# Editing an antibody Fv against S-adenosylmethionine decarboxylase proenzyme

The target is S-adenosylmethionine decarboxylase proenzyme from a Bdellovibrionales bacterium.

Target sequence: MNLDPDMSPESEEFEHLLGLHTIVEYIGAEREVIAHASALEPILLEAVRVCGATYIDHRVNQFVPYGASGVVLIAESHISFHSWPEHCYMAMDLFTCNLSMDASGAVQYVADRIGAERFESRVLKRGF

Starting antibody Fv, numbered sequentially along each chain: VH: EVQLQQSGAELVKPGASVKLSCTASGFSLAFAFMHWVKQRPEQGLEWIGRIYPAIGVIKYDPKFQGKATITADTSSNSAYLQLSSLTSEDTAVYYCSRTGAGRILPYWGQGTLVTVSA VL: DIQMTQSPSSLSASLGGKVTITCKASQDIDNRLAWYQHKPGKGPRLLIHYASELHPGIPSRFSGSGSGRDYSFSISNLEPEDIATYYCLQRYDGYTFGGGTKLEIK

In silico complex, binder last:
Amino acid sequence: MNLDPDMSPESEEFEHLLGLHTIVEYIGAEREVIAHASALEPILLEAVRVCGATYIDHRVNQFVPYGASGVVLIAESHISFHSWPEHCYMAMDLFTCNLSMDASGAVQYVADRIGAERFESRVLKRGF
Amino acid sequence: EVQLQQSGAELVKPGASVKLSCTASGFSLAFAFMHWVKQRPEQGLEWIGRIYPAIGVIKYDPKFQGKATITADTSSNSAYLQLSSLTSEDTAVYYCSRTGAGRILPYWGQGTLVTVSA
Amino acid sequence: DIQMTQSPSSLSASLGGKVTITCKASQDIDNRLAWYQHKPGKGPRLLIHYASELHPGIPSRFSGSGSGRDYSFSISNLEPEDIATYYCLQRYDGYTFGGGTKLEIK
Repeated sequence: MNLDPDMSPESEEFEHLLGLHTIVEYIGAEREVIAHASALEPILLEAVRVCGATYIDHRVNQFVPYGASGVVLIAESHISFHSWPEHCYMAMDLFTCNLSMDASGAVQYVADRIGAERFESRVLKRGF
Repeated sequence: EVQLQQSGAELVKPGASVKLSCTASGFSLAFAFMHWVKQRPEQGLEWIGRIYPAIGVIKYDPKFQGKATITADTSSNSAYLQLSSLTSEDTAVYYCSRTGAGRILPYWGQGTLVTVSA
Repeated sequence: DIQMTQSPSSLSASLGGKVTITCKASQDIDNRLAWYQHKPGKGPRLLIHYASELHPGIPSRFSGSGSGRDYSFSISNLEPEDIATYYCLQRYDGYTFGGGTKLEIK
């Protein structure tokens, strides 16, 4: 998918649209929050409930000296993240096969809880 | 429906201590920065400090170091401000607040008046 | 250690008019500035964040501008409910309020 800055994602055509993949850049996040898996884990688990997804399982890893990454498995696919406290930044993605799911509330919820100054998000259509 | 409910007004004598409470509803305060702000008559608003309860990170404005103690109890979903060695300078309305996105303070309690009677 | 100098300390204006309040920071705060309305008996109400962005639900007659160290806040089409004290708040390093501006409407 090679779009110039002004192109709309709607120019893509799929015979089978199977998923929506929300890609989020959290910018200016509170270092003290995103440094610790113990803070991020419950935030991401609650994001599952906020978007109405069905939780299955998760794995979260604490990096040394700071930072975390993880995956939450949901019936609709996954949420994953990776934080860089040294840059006050967290990457997150939410993939869903439920085309009616609204990820925007979960994206906003996470921004609020990690104290991000702003976020940028894109939605990628998945299929063939 | 974020709400912050603060404890009632206090009338206290100089030299005493007081502990104010702020109970959250609509969110778990364990995973939020909770702030305290002082508003004296005719002197405006002053930031006291903040706590992130889940990881126990607390920061105070230097002017309140030794005067204020901020704590939280996640089981009651409440934050607390204790003020020690009260003087007339401590007579004020004290607000609790929660950080939102962008490190702003969009959520505020109704305030608690503390009157130190000299 | 960021100091915020807010001017003026008080204002009196007519209904339907316009007022402007300023805050000057002791250093560049890169638009990390908010404006609050405060009425007795209530917690402060967030109006503007990031220097110029309206908080959801705030009328567009409130506006903010500025950059670096110098910031302005304006209210147009003044209404009786705008009687309040207004504060700027920097959140670049720690949290520092301006001294406040009491607004009265004749």

All structures and changes in binding described here come from computation, with none measured in an experiment.

## Heavy-chain R98W

The first variant replaces heavy-chain R98, at the base of CDR-H3, with tryptophan, trading a flexible, charged side chain for a large aromatic one. The starting design cannot be placed reliably on the target, so no contacts can be assigned to the arginine.

The result is a large predicted gain, and this variant becomes the working design. The antibody now has a defined position on the target, although W98 makes no consistent contact with it. The benefit may be indirect, perhaps through the way tryptophan supports CDR-H3.

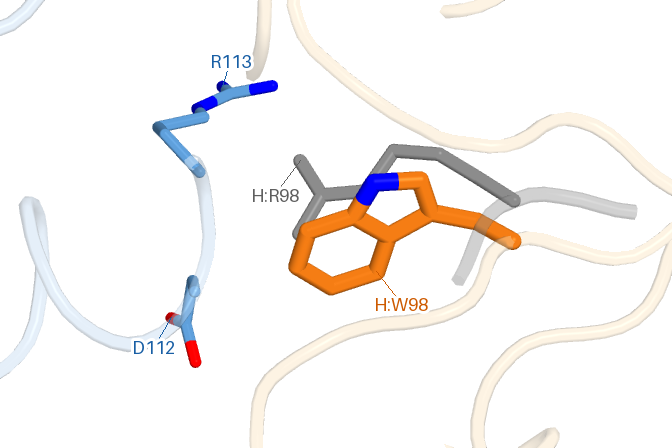
Heavy-chain R98W, with the old side chain in gray, the new one in orange, and target D112 and R113 in blue. Dashes in these pictures mark polar contacts in a single prediction; the text counts only contacts that most of the models share.

## Heavy-chain F31M

Heavy-chain F31 in CDR-H1 rests against target P42, I43 and R113, and its backbone hydrogen-bonds to R113. The edit substitutes methionine, which is also hydrophobic but has no ring.

Predicted binding is sharply reduced, so F31 stays. With methionine, the antibody no longer has a reliable placement. A broad, rigid ring probably covers these helical residues better than a slender, flexible chain can.

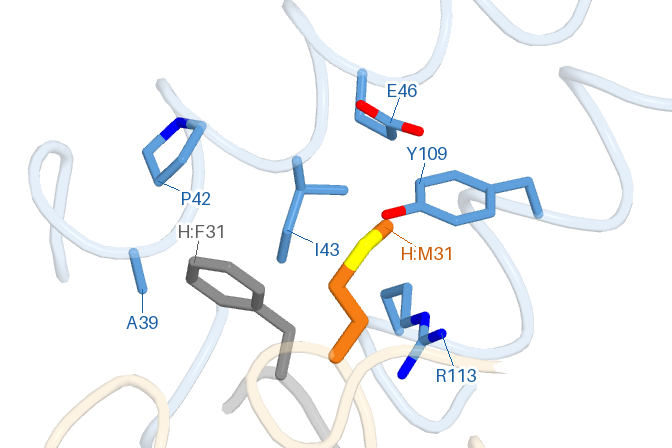
Heavy-chain F31M, overlaid on the working design's pose, with target A39, P42, I43, E46, Y109 and R113.

## Heavy-chain F27E

In the same loop, heavy-chain F27 lies against target R113. This variant puts a negatively charged glutamate in its place.

The edit is predicted to be strongly deleterious and is dropped. The binding arrangement becomes uncertain, leaving no evidence of a salt bridge to R113. The ring may provide packing or loop support that a complementary charge cannot replace.

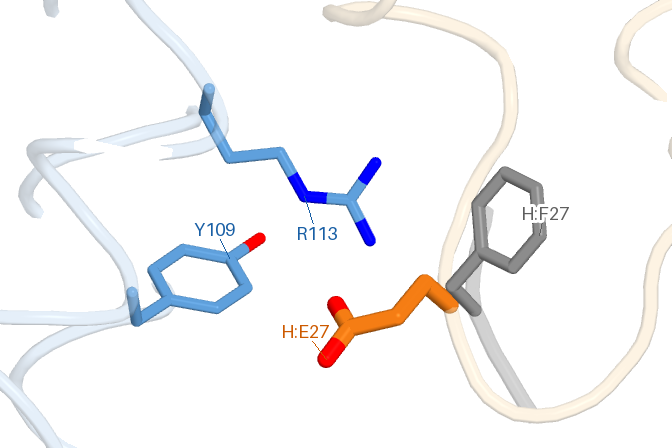
Heavy-chain F27E, overlaid on the working design's pose, with target Y109 and R113.

## Heavy-chain F33L

Heavy-chain F33, also in CDR-H1, presses against target E30 and V33. It changes here to leucine, a smaller, branched hydrophobic residue.

A large predicted loss follows, and the working design keeps F33. No dependable complex emerges for the variant. Leucine presumably lacks the reach and flat face needed to cover both V33 and the nonpolar part of E30.

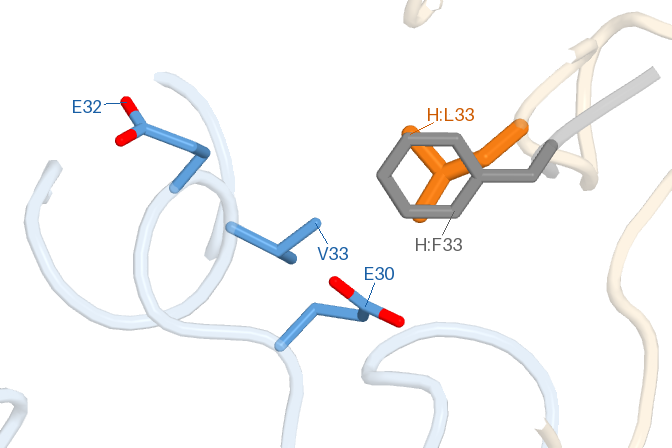
Heavy-chain F33L with target E30, E32 and V33.

## Heavy-chain S28L

The backbone of heavy-chain S28 in CDR-H1 forms a hydrogen bond with target R113. The edit exchanges its small polar side chain for leucine.

This is predicted to destabilize the complex greatly, and serine is retained. The variant's position is too uncertain to show new contacts. Since the original bond uses the backbone, leucine may act by disturbing the loop's shape or crowding its surroundings.

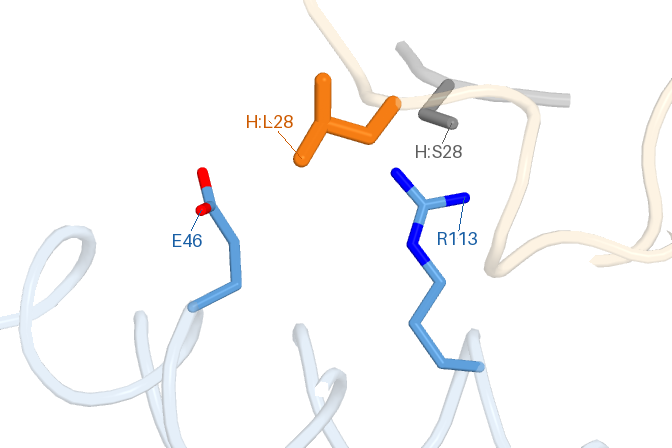
Heavy-chain S28L with target E46 and R113.

## Heavy-chain Y52H

In CDR-H2, heavy-chain Y52 leans on target V33 and hydrogen-bonds to the backbone of target R113. Its replacement, histidine, is a smaller aromatic residue that can also form hydrogen bonds.

Predicted binding is much reduced, so Y52 remains. The antibody finds no well-defined position after the edit. Histidine is probably too short to make both the packing contact and the hydrogen bond.

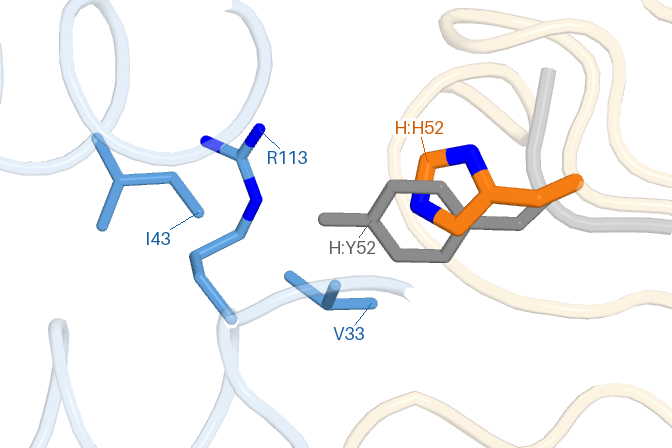
Heavy-chain Y52H with target V33, I43 and R113.

## Heavy-chain A101L

Heavy-chain A101 in CDR-H3 nestles against target A111 and D112, with a hydrogen bond from its backbone to D112. Leucine adds hydrophobic bulk at this position.

The variant shows a large predicted loss and is set aside. It cannot be docked with confidence. One likely explanation is that the loop sits so close to the target helix that a bigger side chain pushes it away.

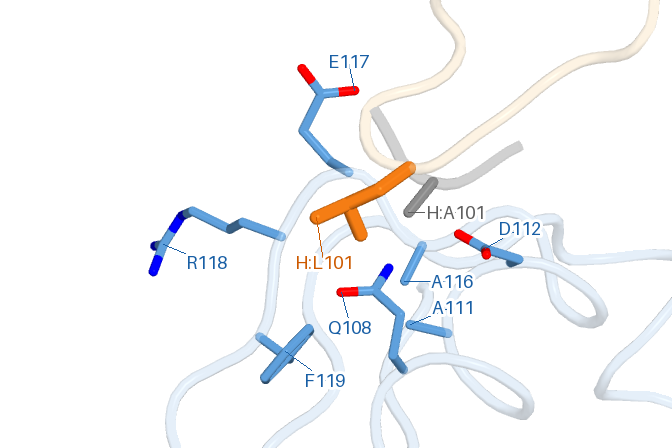
Heavy-chain A101L with target Q108, A111, D112, A116, E117, R118 and F119.

## Heavy-chain A101N

The same heavy-chain alanine, in contact with target A111 and D112, now becomes asparagine, which offers a polar amide.

This edit is also predicted to be highly deleterious, and A101 is kept. Again the complex is poorly defined. Similar results for a polar and a nonpolar replacement suggest that size is the constraint here.

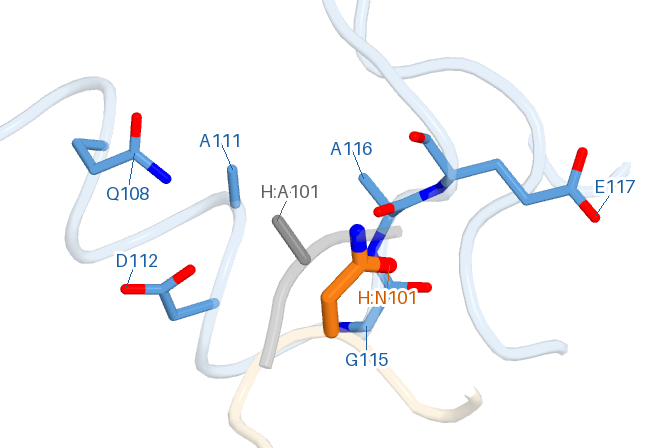
Heavy-chain A101N, overlaid on the working design's pose, with target Q108, A111, D112, G115, A116 and E117.

## Heavy-chain F27I

This variant changes heavy-chain F27, the CDR-H1 ring beside target R113, to isoleucine, preserving its hydrophobic character.

Isoleucine is predicted to destabilize the complex severely and is not adopted. No trustworthy placement remains. Taken with F27E, this suggests that the ring's size or shape matters, whether for meeting R113 or for organizing the loop.

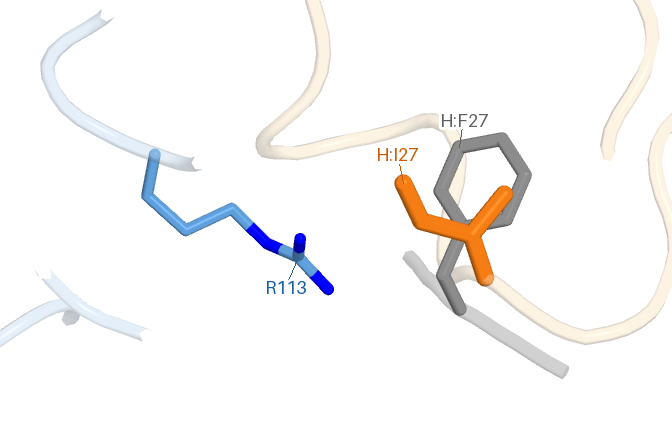
Heavy-chain F27I with target R113.

## Heavy-chain A32L

Heavy-chain A32 in CDR-H1 only grazes target R113. The edit lengthens its side chain to leucine.

Predicted binding is greatly improved, and A32L joins R98W in the working design. L32 now packs against both target D112 and R113, while the backbone hydrogen bonds from heavy-chain S28 and F31 to R113 disappear. Leucine seems to fill space that alanine leaves empty, and the added packing apparently outweighs the lost bonds.

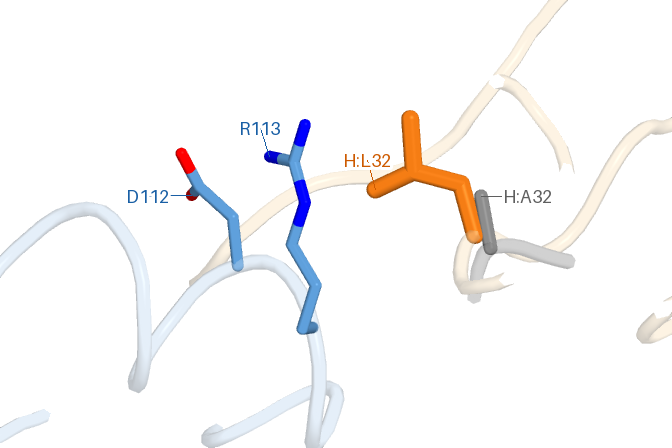
Heavy-chain A32L with target D112 and R113.

## Heavy-chain G56N

Heavy-chain G56 in CDR-H2 has no persistent contact with the target. Asparagine gives this position a polar side chain.

The edit is predicted to be roughly neutral, and the working design keeps glycine. N56 does not engage the target either, which probably explains why the exchange matters so little.

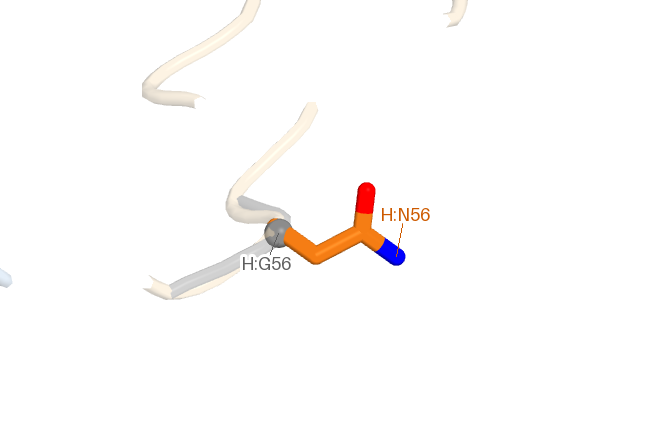
Heavy-chain G56N, with no target residue near enough to be shown.

## Heavy-chain L105F

Heavy-chain L105 lies in CDR-H3 and makes no lasting contact with the target. Here it becomes the larger, aromatic phenylalanine.

There is a clear predicted gain, so L105F is carried forward with R98W and A32L. F105 also stays out of regular contact with the target, and the interface contacts do not explain the result. Better packing within the antibody is one possibility.

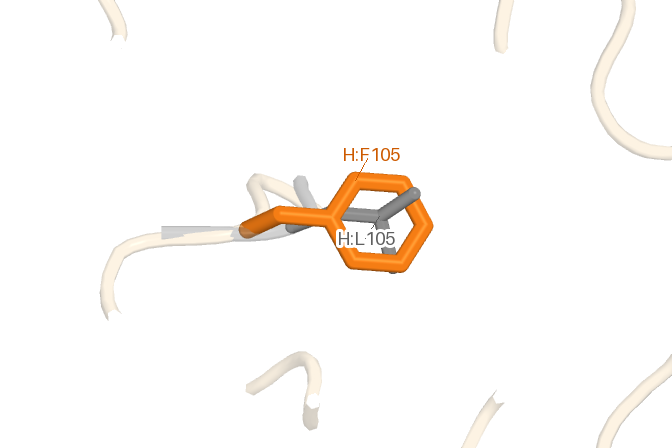
Heavy-chain L105F, with no target residue close enough to appear.

## Heavy-chain R103K

Heavy-chain R103 in CDR-H3 lies against target E30 and E117 and forms salt bridges with both. It also hydrogen-bonds to the backbone of target G28 and G115. Lysine keeps the positive charge but ends in a single amino group.

The predicted loss is large, and R103 stays. The lysine variant has no settled position on the target. Charge alone appears insufficient, probably because arginine's flat guanidinium group can donate hydrogen bonds to several widely spaced partners.

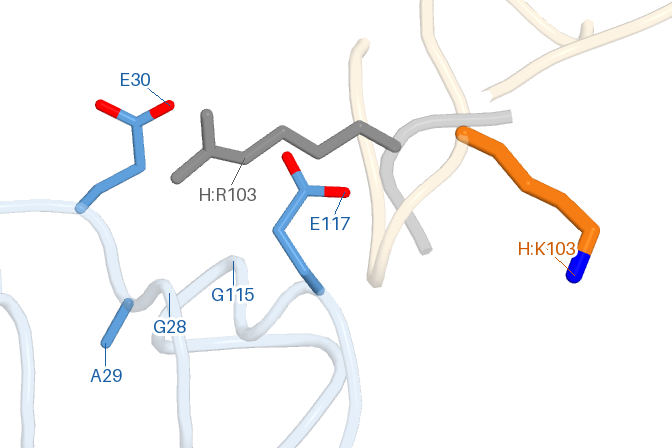
Heavy-chain R103K with target G28, A29, E30, G115 and E117.

## Heavy-chain R103V

Next, valine, which is short and nonpolar, replaces the same heavy-chain arginine that links target G28, E30, G115 and E117.

Predicted binding is drastically reduced, and the edit is discarded. No reliable complex is found. Valine's side chain can form neither salt bridges nor hydrogen bonds, which fits the inference that this site needs arginine's full polar network.

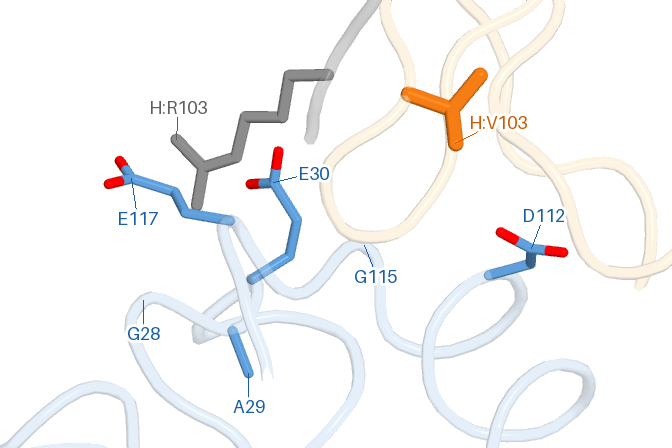
Heavy-chain R103V, overlaid on the working design's pose, with target G28, A29, E30, D112, G115 and E117.

## Heavy-chain F31R

In the current working design, heavy-chain F31 still covers target P42, I43 and R113. This variant introduces arginine there.

The edit is predicted to be strongly deleterious, so phenylalanine is retained. The antibody's placement again becomes uncertain. A positive charge may be poorly suited beside target I43 and R113, but the loss with uncharged methionine points to the missing ring as a shared cause.

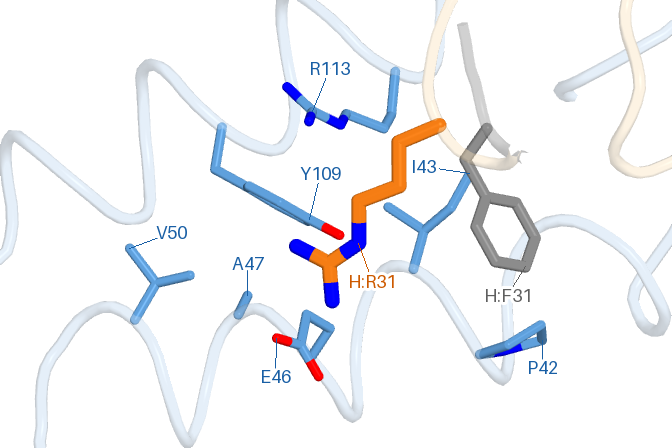
Heavy-chain F31R, overlaid on the working design's pose, with target P42, I43, E46, A47, V50, Y109 and R113.

## Heavy-chain R50G

Heavy-chain R50 in CDR-H2 forms a salt bridge with target E30. Changing it to glycine removes the side chain entirely.

This is predicted to destabilize the complex greatly, and R50 is kept. The variant lacks a convincing binding arrangement. Losing the salt bridge is a plausible cause, although glycine may also loosen the antibody's local structure.

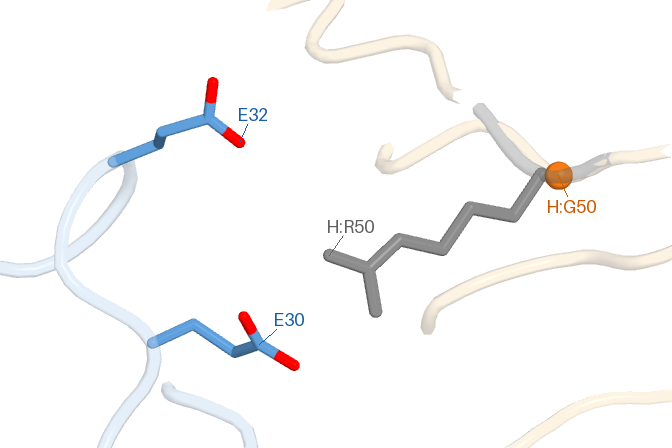
Heavy-chain R50G, overlaid on the working design's pose, with target E30 and E32.

## Heavy-chain T99K

Heavy-chain T99 in CDR-H3 just brushes target D112. The edit places a long, positively charged lysine near that acidic residue.

The outcome is a large predicted loss, and threonine remains. K99 has only marginal contact with D112, while heavy-chain W98 now packs against that residue. Meanwhile, heavy-chain R103 loses its packing against target E30 and its hydrogen bonds to the backbone of target G28 and G115. Lysine probably shifts CDR-H3, weakening an existing network without adding a salt bridge of its own.

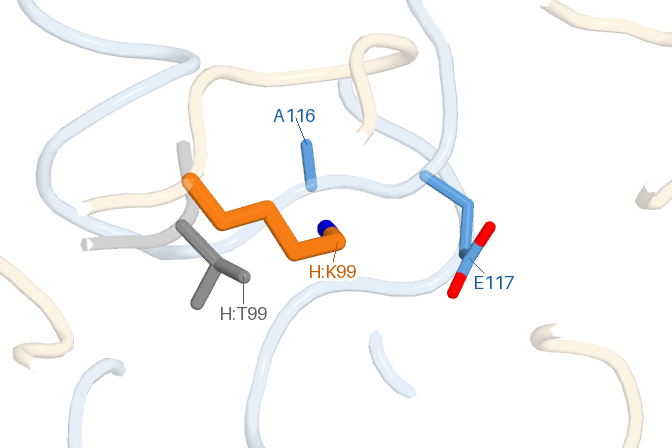
Heavy-chain T99K with target A116 and E117.

## The design with heavy-chain R98W, A32L and L105F

The best design overall carries these three edits. Its predicted binding is greatly improved over the start, and its interface is modelled with confidence.

Final sequence: VH: EVQLQQSGAELVKPGASVKLSCTASGFSLAFLFMHWVKQRPEQGLEWIGRIYPAIGVIKYDPKFQGKATITADTSSNSAYLQLSSLTSEDTAVYYCSWTGAGRIFPYWGQGTLVTVSA VL: DIQMTQSPSSLSASLGGKVTITCKASQDIDNRLAWYQHKPGKGPRLLIHYASELHPGIPSRFSGSGSGRDYSFSISNLEPEDIATYYCLQRYDGYTFGGGTKLEIK

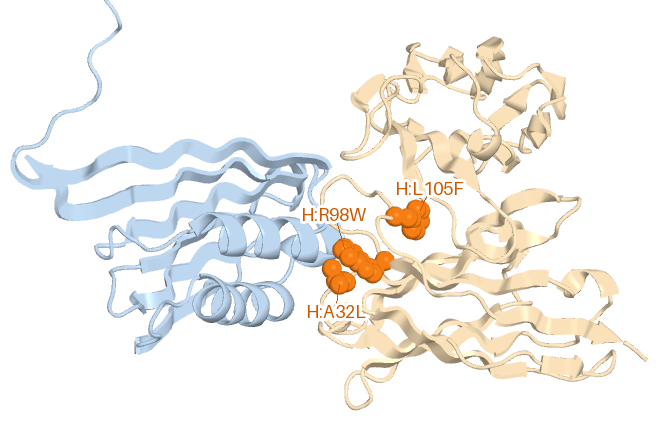
The whole final complex, with the target in pale blue, the antibody in pale orange and the side chains that differ from the start as orange spheres.

## What this target wants from a binder

The predictions favor arginines facing target E30 and E117. Heavy-chain R103 bridges both and reaches the backbone of target G28 and G115. Heavy-chain R50 adds a salt bridge to E30, while light-chain R32 and R91 pair with E117, though no variant tests those light-chain positions.

Along the target's helices, the models favor aromatic and hydrophobic packing. Heavy-chain F31 covers target P42, I43 and R113, heavy-chain F33 and Y52 meet target V33, and heavy-chain L32 lies against target D112 and R113. Heavy-chain V57, also untested, contacts target E32.

Where CDR-H3 approaches closely, small residues appear to suit the target. Heavy-chain A101 makes a backbone hydrogen bond to target D112, and heavy-chain G102 pairs with the backbone of target A116 and E117. Aromatic residues at heavy-chain positions 98 and 105 are favored too, possibly as support for the loop.

The predictions argue against replacing the rings at heavy-chain positions 27, 31, 33 and 52, enlarging heavy-chain S28 or A101, or giving up heavy-chain R50 or R103. Even conservative exchanges can bring large predicted losses, and neither heavy-chain F27E nor T99K benefits from an opposite charge nearby. Added bulk is favored where there appears to be room for it, as at heavy-chain position 32, with the arginine network left intact.